User: The target is a YhcH/YjgK/YiaL family protein from a Thermoplasmata archaeon.

Target sequence: MIFDEITHFTMYTPLSRSFKDSFEFLMSRDFALEKPQRYEIGSEGIYAIPQEYTPKKKADRSIESHHKYIDIQFMVEGEEYLGYAYKNNLKSCGYDKEHDTEILTGDITLLPFRKNHFAILFPEDAHMPGVKSSGSTKTVKKIVIKVPVGELLKKDEH

Starting minibinder: MEREIRFIDEDGEERVADAIRSDDSVFVFYEGDLYVFDPETAEALENGDIDIEEALAKATPVPH

The two are predicted to dock like this:
Amino acid sequence: MIFDEITHFTMYTPLSRSFKDSFEFLMSRDFALEKPQRYEIGSEGIYAIPQEYTPKKKADRSIESHHKYIDIQFMVEGEEYLGYAYKNNLKSCGYDKEHDTEILTGDITLLPFRKNHFAILFPEDAHMPGVKSSGSTKTVKKIVIKVPVGELLKKDEH
Amino acid sequence: MEREIRFIDEDGEERVADAIRSDDSVFVFYEGDLYVFDPETAEALENGDIDIEEALAKATPVPH
Repeated sequence: MIFDEITHFTMYTPLSRSFKDSFEFLMSRDFALEKPQRYEIGSEGIYAIPQEYTPKKKADRSIESHHKYIDIQFMVEGEEYLGYAYKNNLKSCGYDKEHDTEILTGDITLLPFRKNHFAILFPEDAHMPGVKSSGSTKTVKKIVIKVPVGELLKKDEH
Repeated sequence: MEREIRFIDEDGEERVADAIRSDDSVFVFYEGDLYVFDPETAEALENGDIDIEEALAKATPVPH
């Protein structure tokens, strides 16, 4: 997992063209002012999903991983806890191919996920999104970018 | 464990949704969203004791 402030995004753009395109997209506009809609990024199957929701108790959340996509999650407004674990330390309950979602159980570490921070979650990174911070009932605005794993594995031909 | 859940929709029609079961929860993919159900709620839905709208009112949507 990579977890950092958005101001440091240039540390990660050299890792792949897909990350470069994703971070440039994030920097291209103020998503706090944009209406929720699905965005296509480039022509290689990268897309962005704006989300709005109220975080819930840990007990009301799932631990999940994705096999076909890498998540770049960016906190536009508000805050939540993001749960993290290395997938091999967890028990798999099953994988749904249609939704590209594996559900897992086990111990999770909660990280404060605040405005202007991002997480990059690889297929080995299990995560629990949307966990309520103590006493907060505020809605969050978050953007999830889905990067196909095949695009990451392509050599960057600059 | 069964990777599906069968239930009666709001129109009285039998429907099938993808599900993943753990010891403590049933995770149901319904209409593009993921929901966490108690095992008792999932059983009641499968048995026809409650409909999908009643079940969703007791479930929690999960961002994914």

Advisor: All structures and binding effects here come from computation rather than measurement.

User: Binder F27 packs against target S62 and I103, and F29 against target D96, H99 and T101. What's the effect of F27→L with F29→K?

Advisor: Negative. Predicted binding falls steeply, with no reliable pose. Losing both rings may remove important packing.

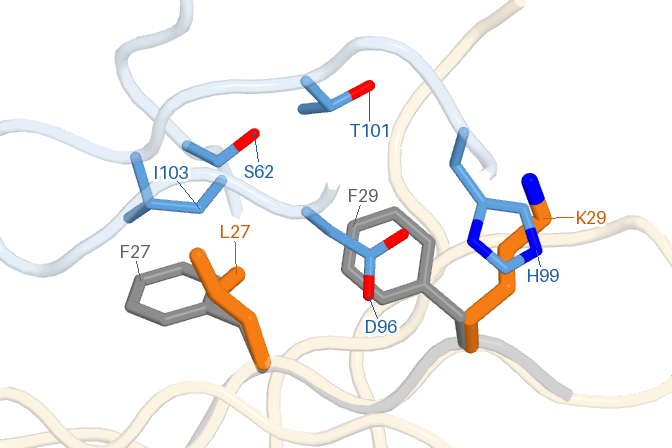
F27→L and F29→K overlaid on the baseline pose near target S62, H99 and I103, with old side chains gray, new ones orange and target residues blue. These views use one predicted model apiece and draw its polar contacts as dashes; the text follows the consensus of the predictions, so the two can differ.

User: Binder I20 rests on target C93, G94, Y95 and I103, while binder S22 and L34 make little contact. Would I20→R, S22→E, F29→I and L34→F make binding worse or better?

Advisor: Much worse, with no convincing complex predicted. Arginine's charge may suit I20's largely nonpolar patch poorly.

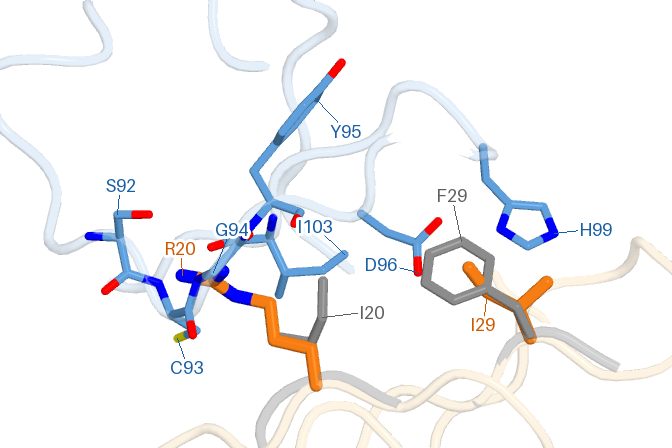
I20→R and F29→I on the baseline pose, near target Y95, H99 and I103.

User: Binder R21 and D23 graze target C93 and K91, respectively. I'm considering R21→K, D23→S, F27→Y and F29→Y. Worth it?

Advisor: Probably not; predicted binding drops sharply and placement becomes uncertain. The added hydroxyls may be hard to accommodate.

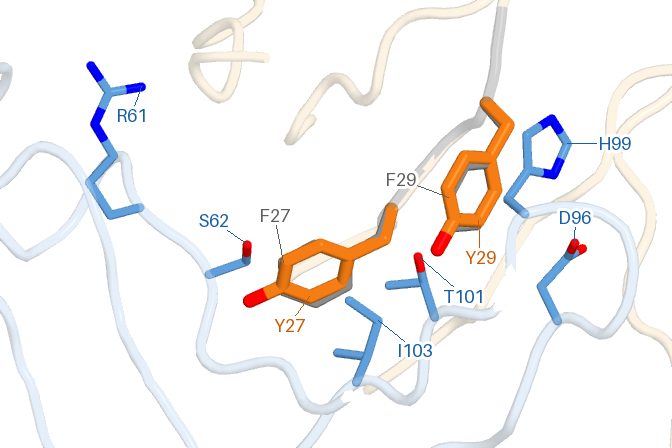
F27→Y and F29→Y on the baseline pose, near target S62, H99 and T101.

User: Binder V36 brushes target D60 and R61, and H64 skims target Q51 and K146. If I introduce I20→R, F29→I, V36→L and H64→F, does binding go down?

Advisor: Yes, it is predicted to plunge, without a dependable pose. I20→R and F29→I recur as suspects, though neither is isolated.

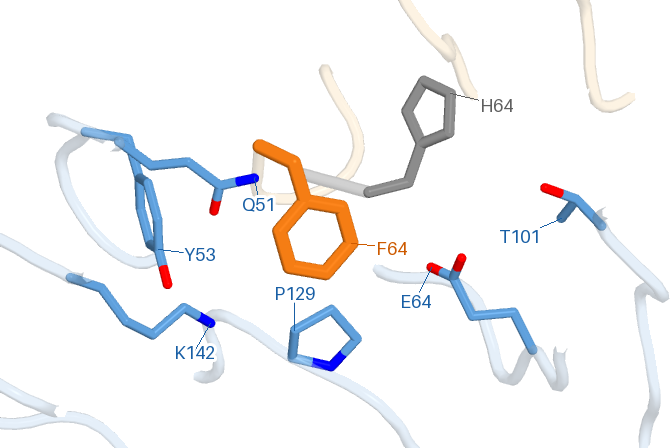
H64→F on the baseline pose, near target Q51, Y53 and K142.

User: Would F27→I, F29→I and H64→R, replacing both packing phenylalanines and that lightly touching histidine, beat the baseline?

Advisor: Probably not; it is predicted to fall far short, with no clear docking. Branched isoleucines may not reproduce the rings' flat surfaces.

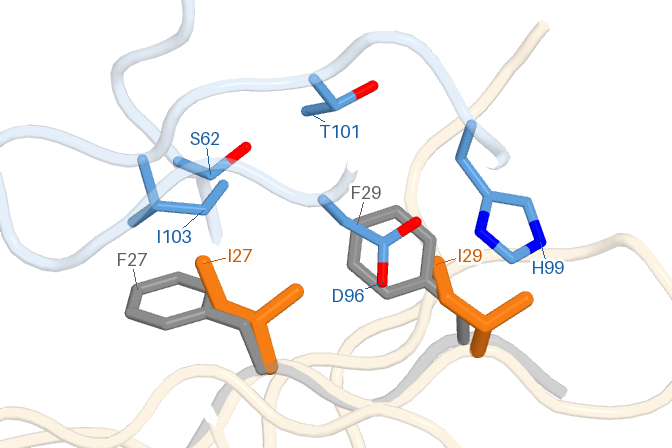
F27→I and F29→I on the baseline pose, near target S62, H99 and I103.

User: Binder T60 lies against target K56 and D60, while V62 grazes target S62 and E64. What's the effect of I20→Y, T60→N, V62→Y and H64→K?

Advisor: Strongly negative in the prediction, leaving no trustworthy pose. Tyrosine could crowd I20's site, but four mutations obscure the cause.

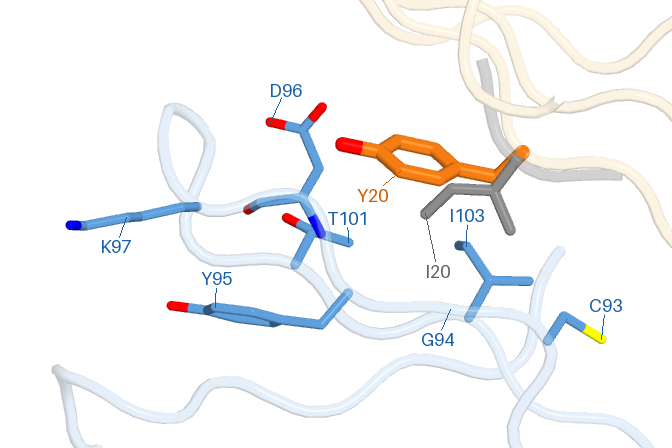
I20→Y on the baseline pose, near target C93, Y95 and I103.

User: Would F29→N and V62→E, changing the ring on target H99 and that grazing valine, be worse or better?

Advisor: Far worse, with no settled pose predicted. Asparagine offers less packing, and glutamate may repel target D60 and E64.

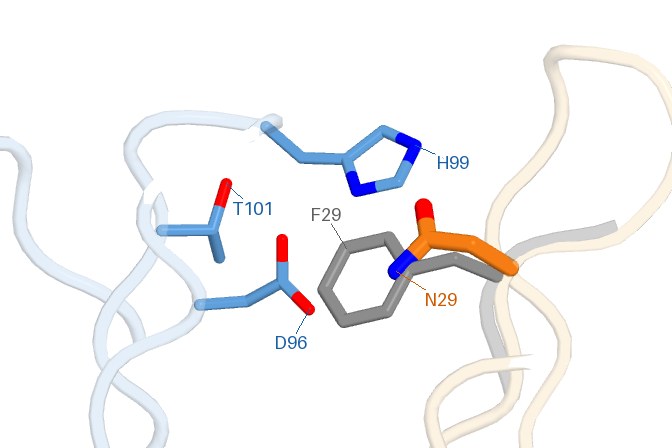
F29→N on the baseline pose, near target D96, H99 and T101.

User: Binder D18 touches target D96 and sits near target E98. Is D18→N worth trying, with T60→S?

Advisor: Probably, yes. A gain is predicted, making this the baseline. N18 hydrogen-bonds to both target acids, while S60 touches only target D60. The neutral amide plausibly replaces repulsion with attraction, though the two mutations aren't separated.

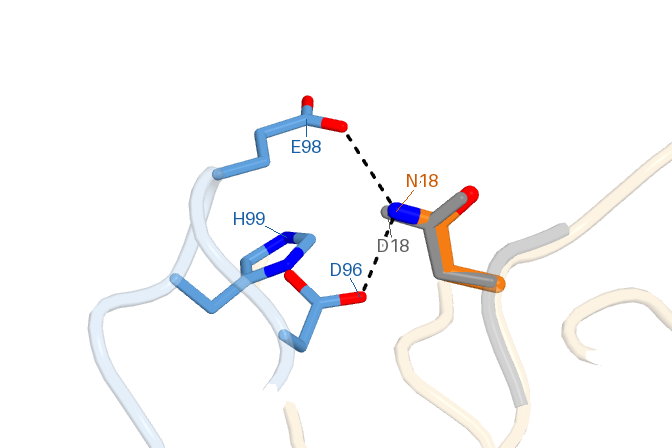
D18→N beside target D96, E98 and H99.

User: Binder V62 now joins F27 against target S62, and V36 skims target D60. If I introduce F27→H, V36→K, S60→T and V62→N, does binding go down?

Advisor: No, predicted binding goes up, and all four carry forward. H27 keeps the ring's packing and hydrogen-bonds to target S62. K36 bonds to the target backbone at A59 and R61, N62 bonds to target E64, and T60 touches target D60. Together, the new donors seem to suit this oxygen-rich stretch.

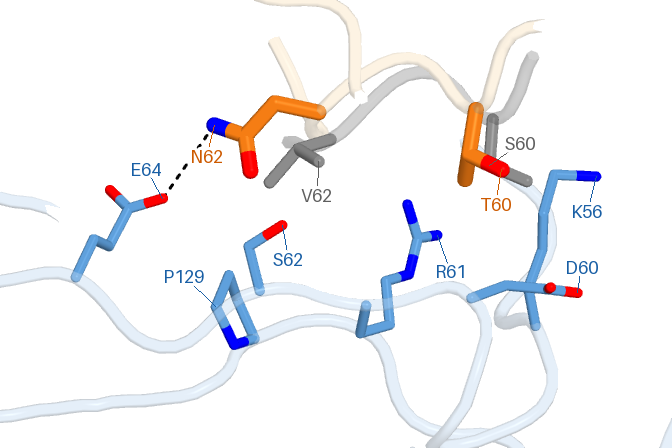
V62→N and S60→T near target D60, S62 and E64.

User: Binder S22 now sits with I20 against target C93. Would a mutant with I20→V, S22→L and N62→H beat the baseline?

Advisor: Probably not; modelled binding is far weaker. L22 adds target T105, but V20 loses target G94 and Y95, and H62 trades the bond to target E64 for packing against target R61. The losses likely outweigh the additions.

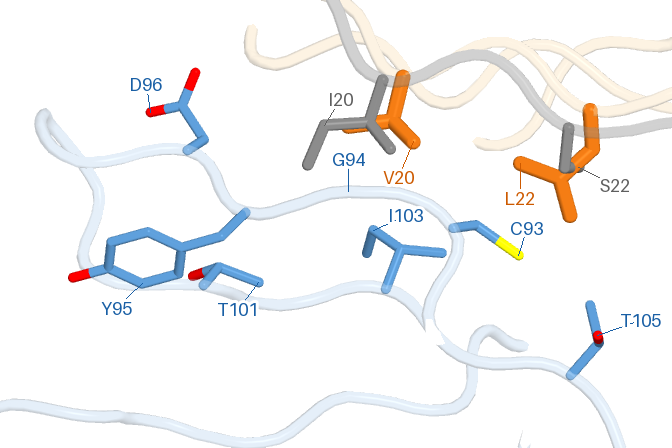
I20→V and S22→L near target C93, I103 and T105.

User: What's the effect of F29→Y and K36→L, altering the ring on target T101 and the backbone-bonding lysine?

Advisor: Negative, by a wide predicted margin. Y29 keeps its packing and adds a hydrogen bond to target T101. L36 meets target D60 and R61, but its side chain cannot hydrogen-bond, which may explain the decline.

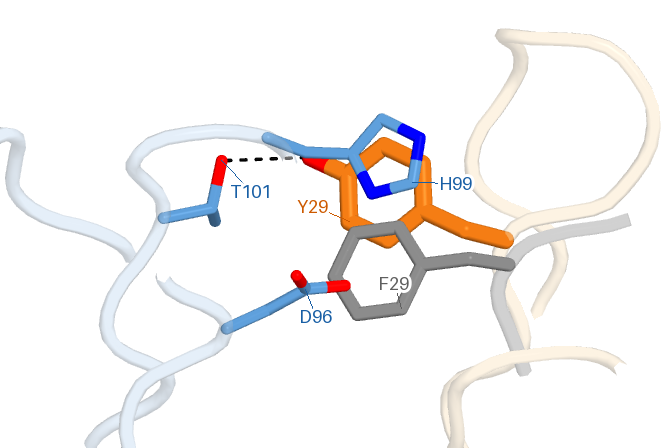
F29→Y beside target D96, H99 and T101.

User: Binder R21 grazes target C93, L34 scarcely reaches target T101 and I103, and P61's backbone bonds to target R61. Would R21→Q, L34→M and P61→W be worse or better?

Advisor: Better, as predicted, so this becomes the baseline. M34 settles against target T101 and I103, and W61 keeps the backbone bond while covering target Y53. Q21 remains peripheral, and binder M1 and E2 gain bonds to the target backbone. Flexible methionine and broad tryptophan probably fill unused space.

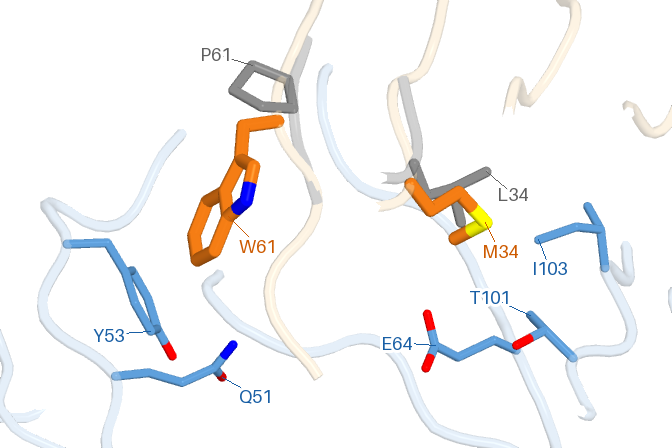
L34→M and P61→W near target Y53, T101 and I103.

User: Binder P63 nestles against target Y53, R61 and P129, and F29 still covers target H99. I'm considering Q21→V, F29→S and P63→W. Worth it?

Advisor: Probably not; a large fall is predicted. S29 hydrogen-bonds to target E98 and H99, but the ring's packing and binder N18's bonds vanish, and W63 loses target P129. The new polar contacts apparently cannot compensate.

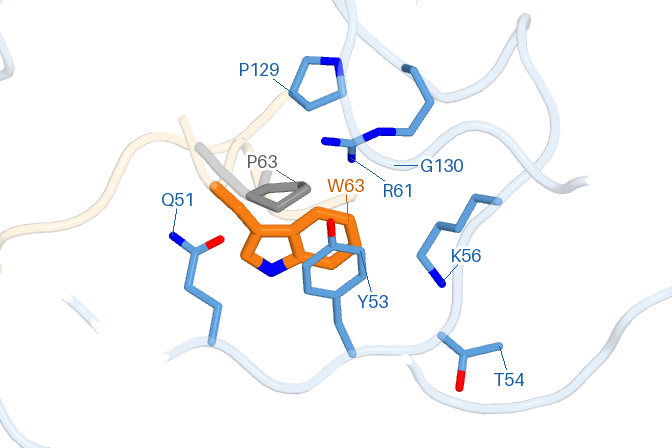
P63→W near target Y53, R61 and P129.

User: Binder E2 and I20 both contact target G94 and Y95, and H27 bonds to target S62. With E2→Y, I20→F, H27→Y and F29→Y, does binding go down?

Advisor: Yes, predicted binding drops heavily, and no credible pose emerges. Four larger side chains may overcrowd the interface.

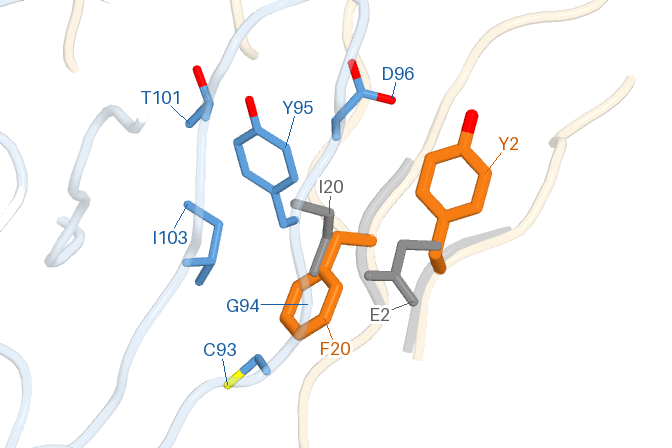
I20→F and E2→Y on the baseline pose, near target G94, Y95 and I103.

User: Binder I20 also touches target D96, and W61 covers target Y53. Would I20→E with W61→Y beat the baseline?

Advisor: Probably not; it is expected to trail badly, with its placement unresolved. Glutamate would put negative charge on a nonpolar patch beside an acid, a likely penalty.

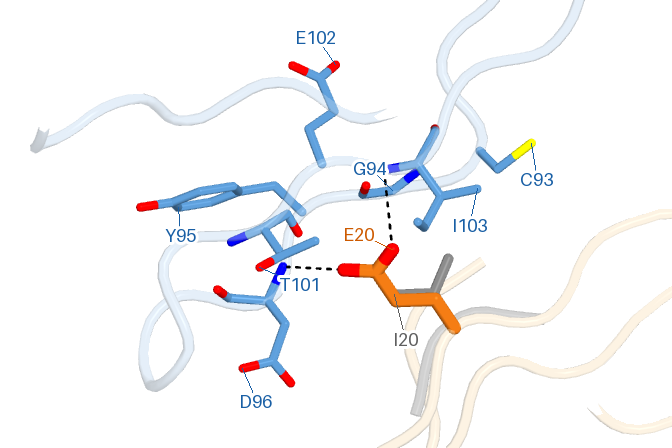
I20→E near target Y95, D96 and I103.

User: Binder N18 bonds to target D96 and E98, and K36 to target A59 and R61. What's the effect of N18→S with K36→Y?

Advisor: Negative, with a large predicted loss. S18 bonds only to target D96, and Y36 merely brushes target S62. Both original donors probably reach their partners better.

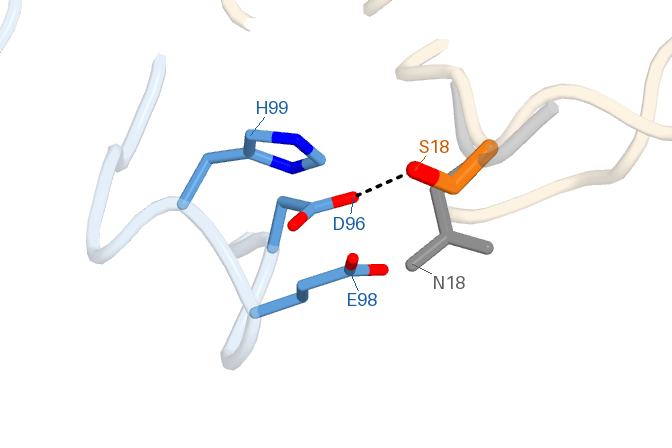
N18→S beside target D96, E98 and H99.

User: Would E2→N and I20→L, both at target Y95, plus P63→Y at target Y53 and P129, be worse or better?

Advisor: Much worse, by prediction. N2 keeps its hydrogen bond but loses packing, L20 loses target C93, and Y63 exchanges target P129 for Q51. Binder W61 also leaves target Y53, suggesting a poorer fit overall.

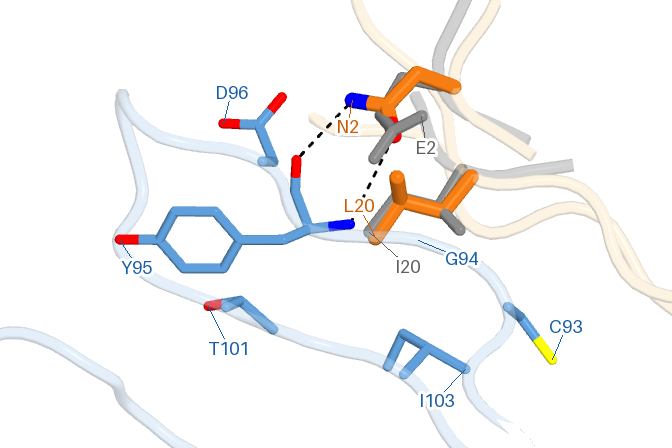
I20→L and E2→N near target C93, G94 and Y95.

User: How about N18→I and W61→K, replacing the partners of the two target acids and target Y53? Worth it?

Advisor: Probably not; binding is predicted to weaken greatly. I18 touches target D96 without hydrogen bonds, and K61 retains only its backbone bond to target R61. Lost polar and aromatic contacts may both matter.

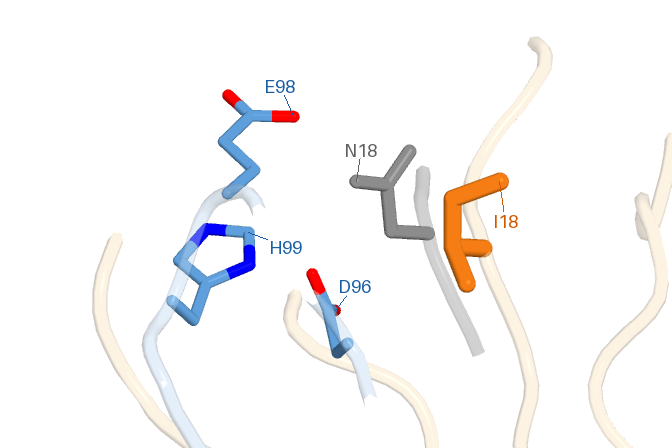
N18→I beside target D96, E98 and H99.

User: Which design comes out best overall?

Advisor: The mutant carrying D18→N, R21→Q, F27→H, L34→M, V36→K, P61→W and V62→N, with T60 restored. It is predicted to bind far better than the start, with a confidently modelled interface.

Final sequence: MEREIRFIDEDGEERVANAIQSDDSVHVFYEGDMYKFDPETAEALENGDIDIEEALAKATWNPH

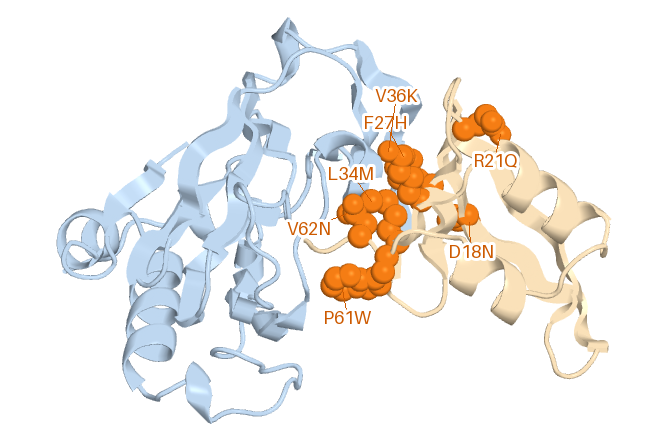
The final complex, with the target pale blue, the binder pale orange and side chains differing from the start as orange spheres.

User: What does this target want from a binder?

Advisor: The predictions favor closely fitted packing alongside hydrogen-bond donors, though mutations always come in groups, so individual roles are inferred. Binder I20, F29 and M34 supply nonpolar surface across target C93 to D96, H99, T101 and I103. Binder W61 and P63 set rings against target Y53. At the binder's ends, M1 and E2 bond to the target backbone, and H64 packs around target Q51 and V144.

The favored donors are neutral amides at binder 18 and 62, facing target acids, histidine at 27 for target S62, and a long lysine at 36 for the target backbone.

The predictions argue against placing acids beside target D96 and E98, removing those donors, or enlarging binder P63. Above all, they favor keeping binder I20 and F29: every mutant replacing either is predicted to bind far more weakly.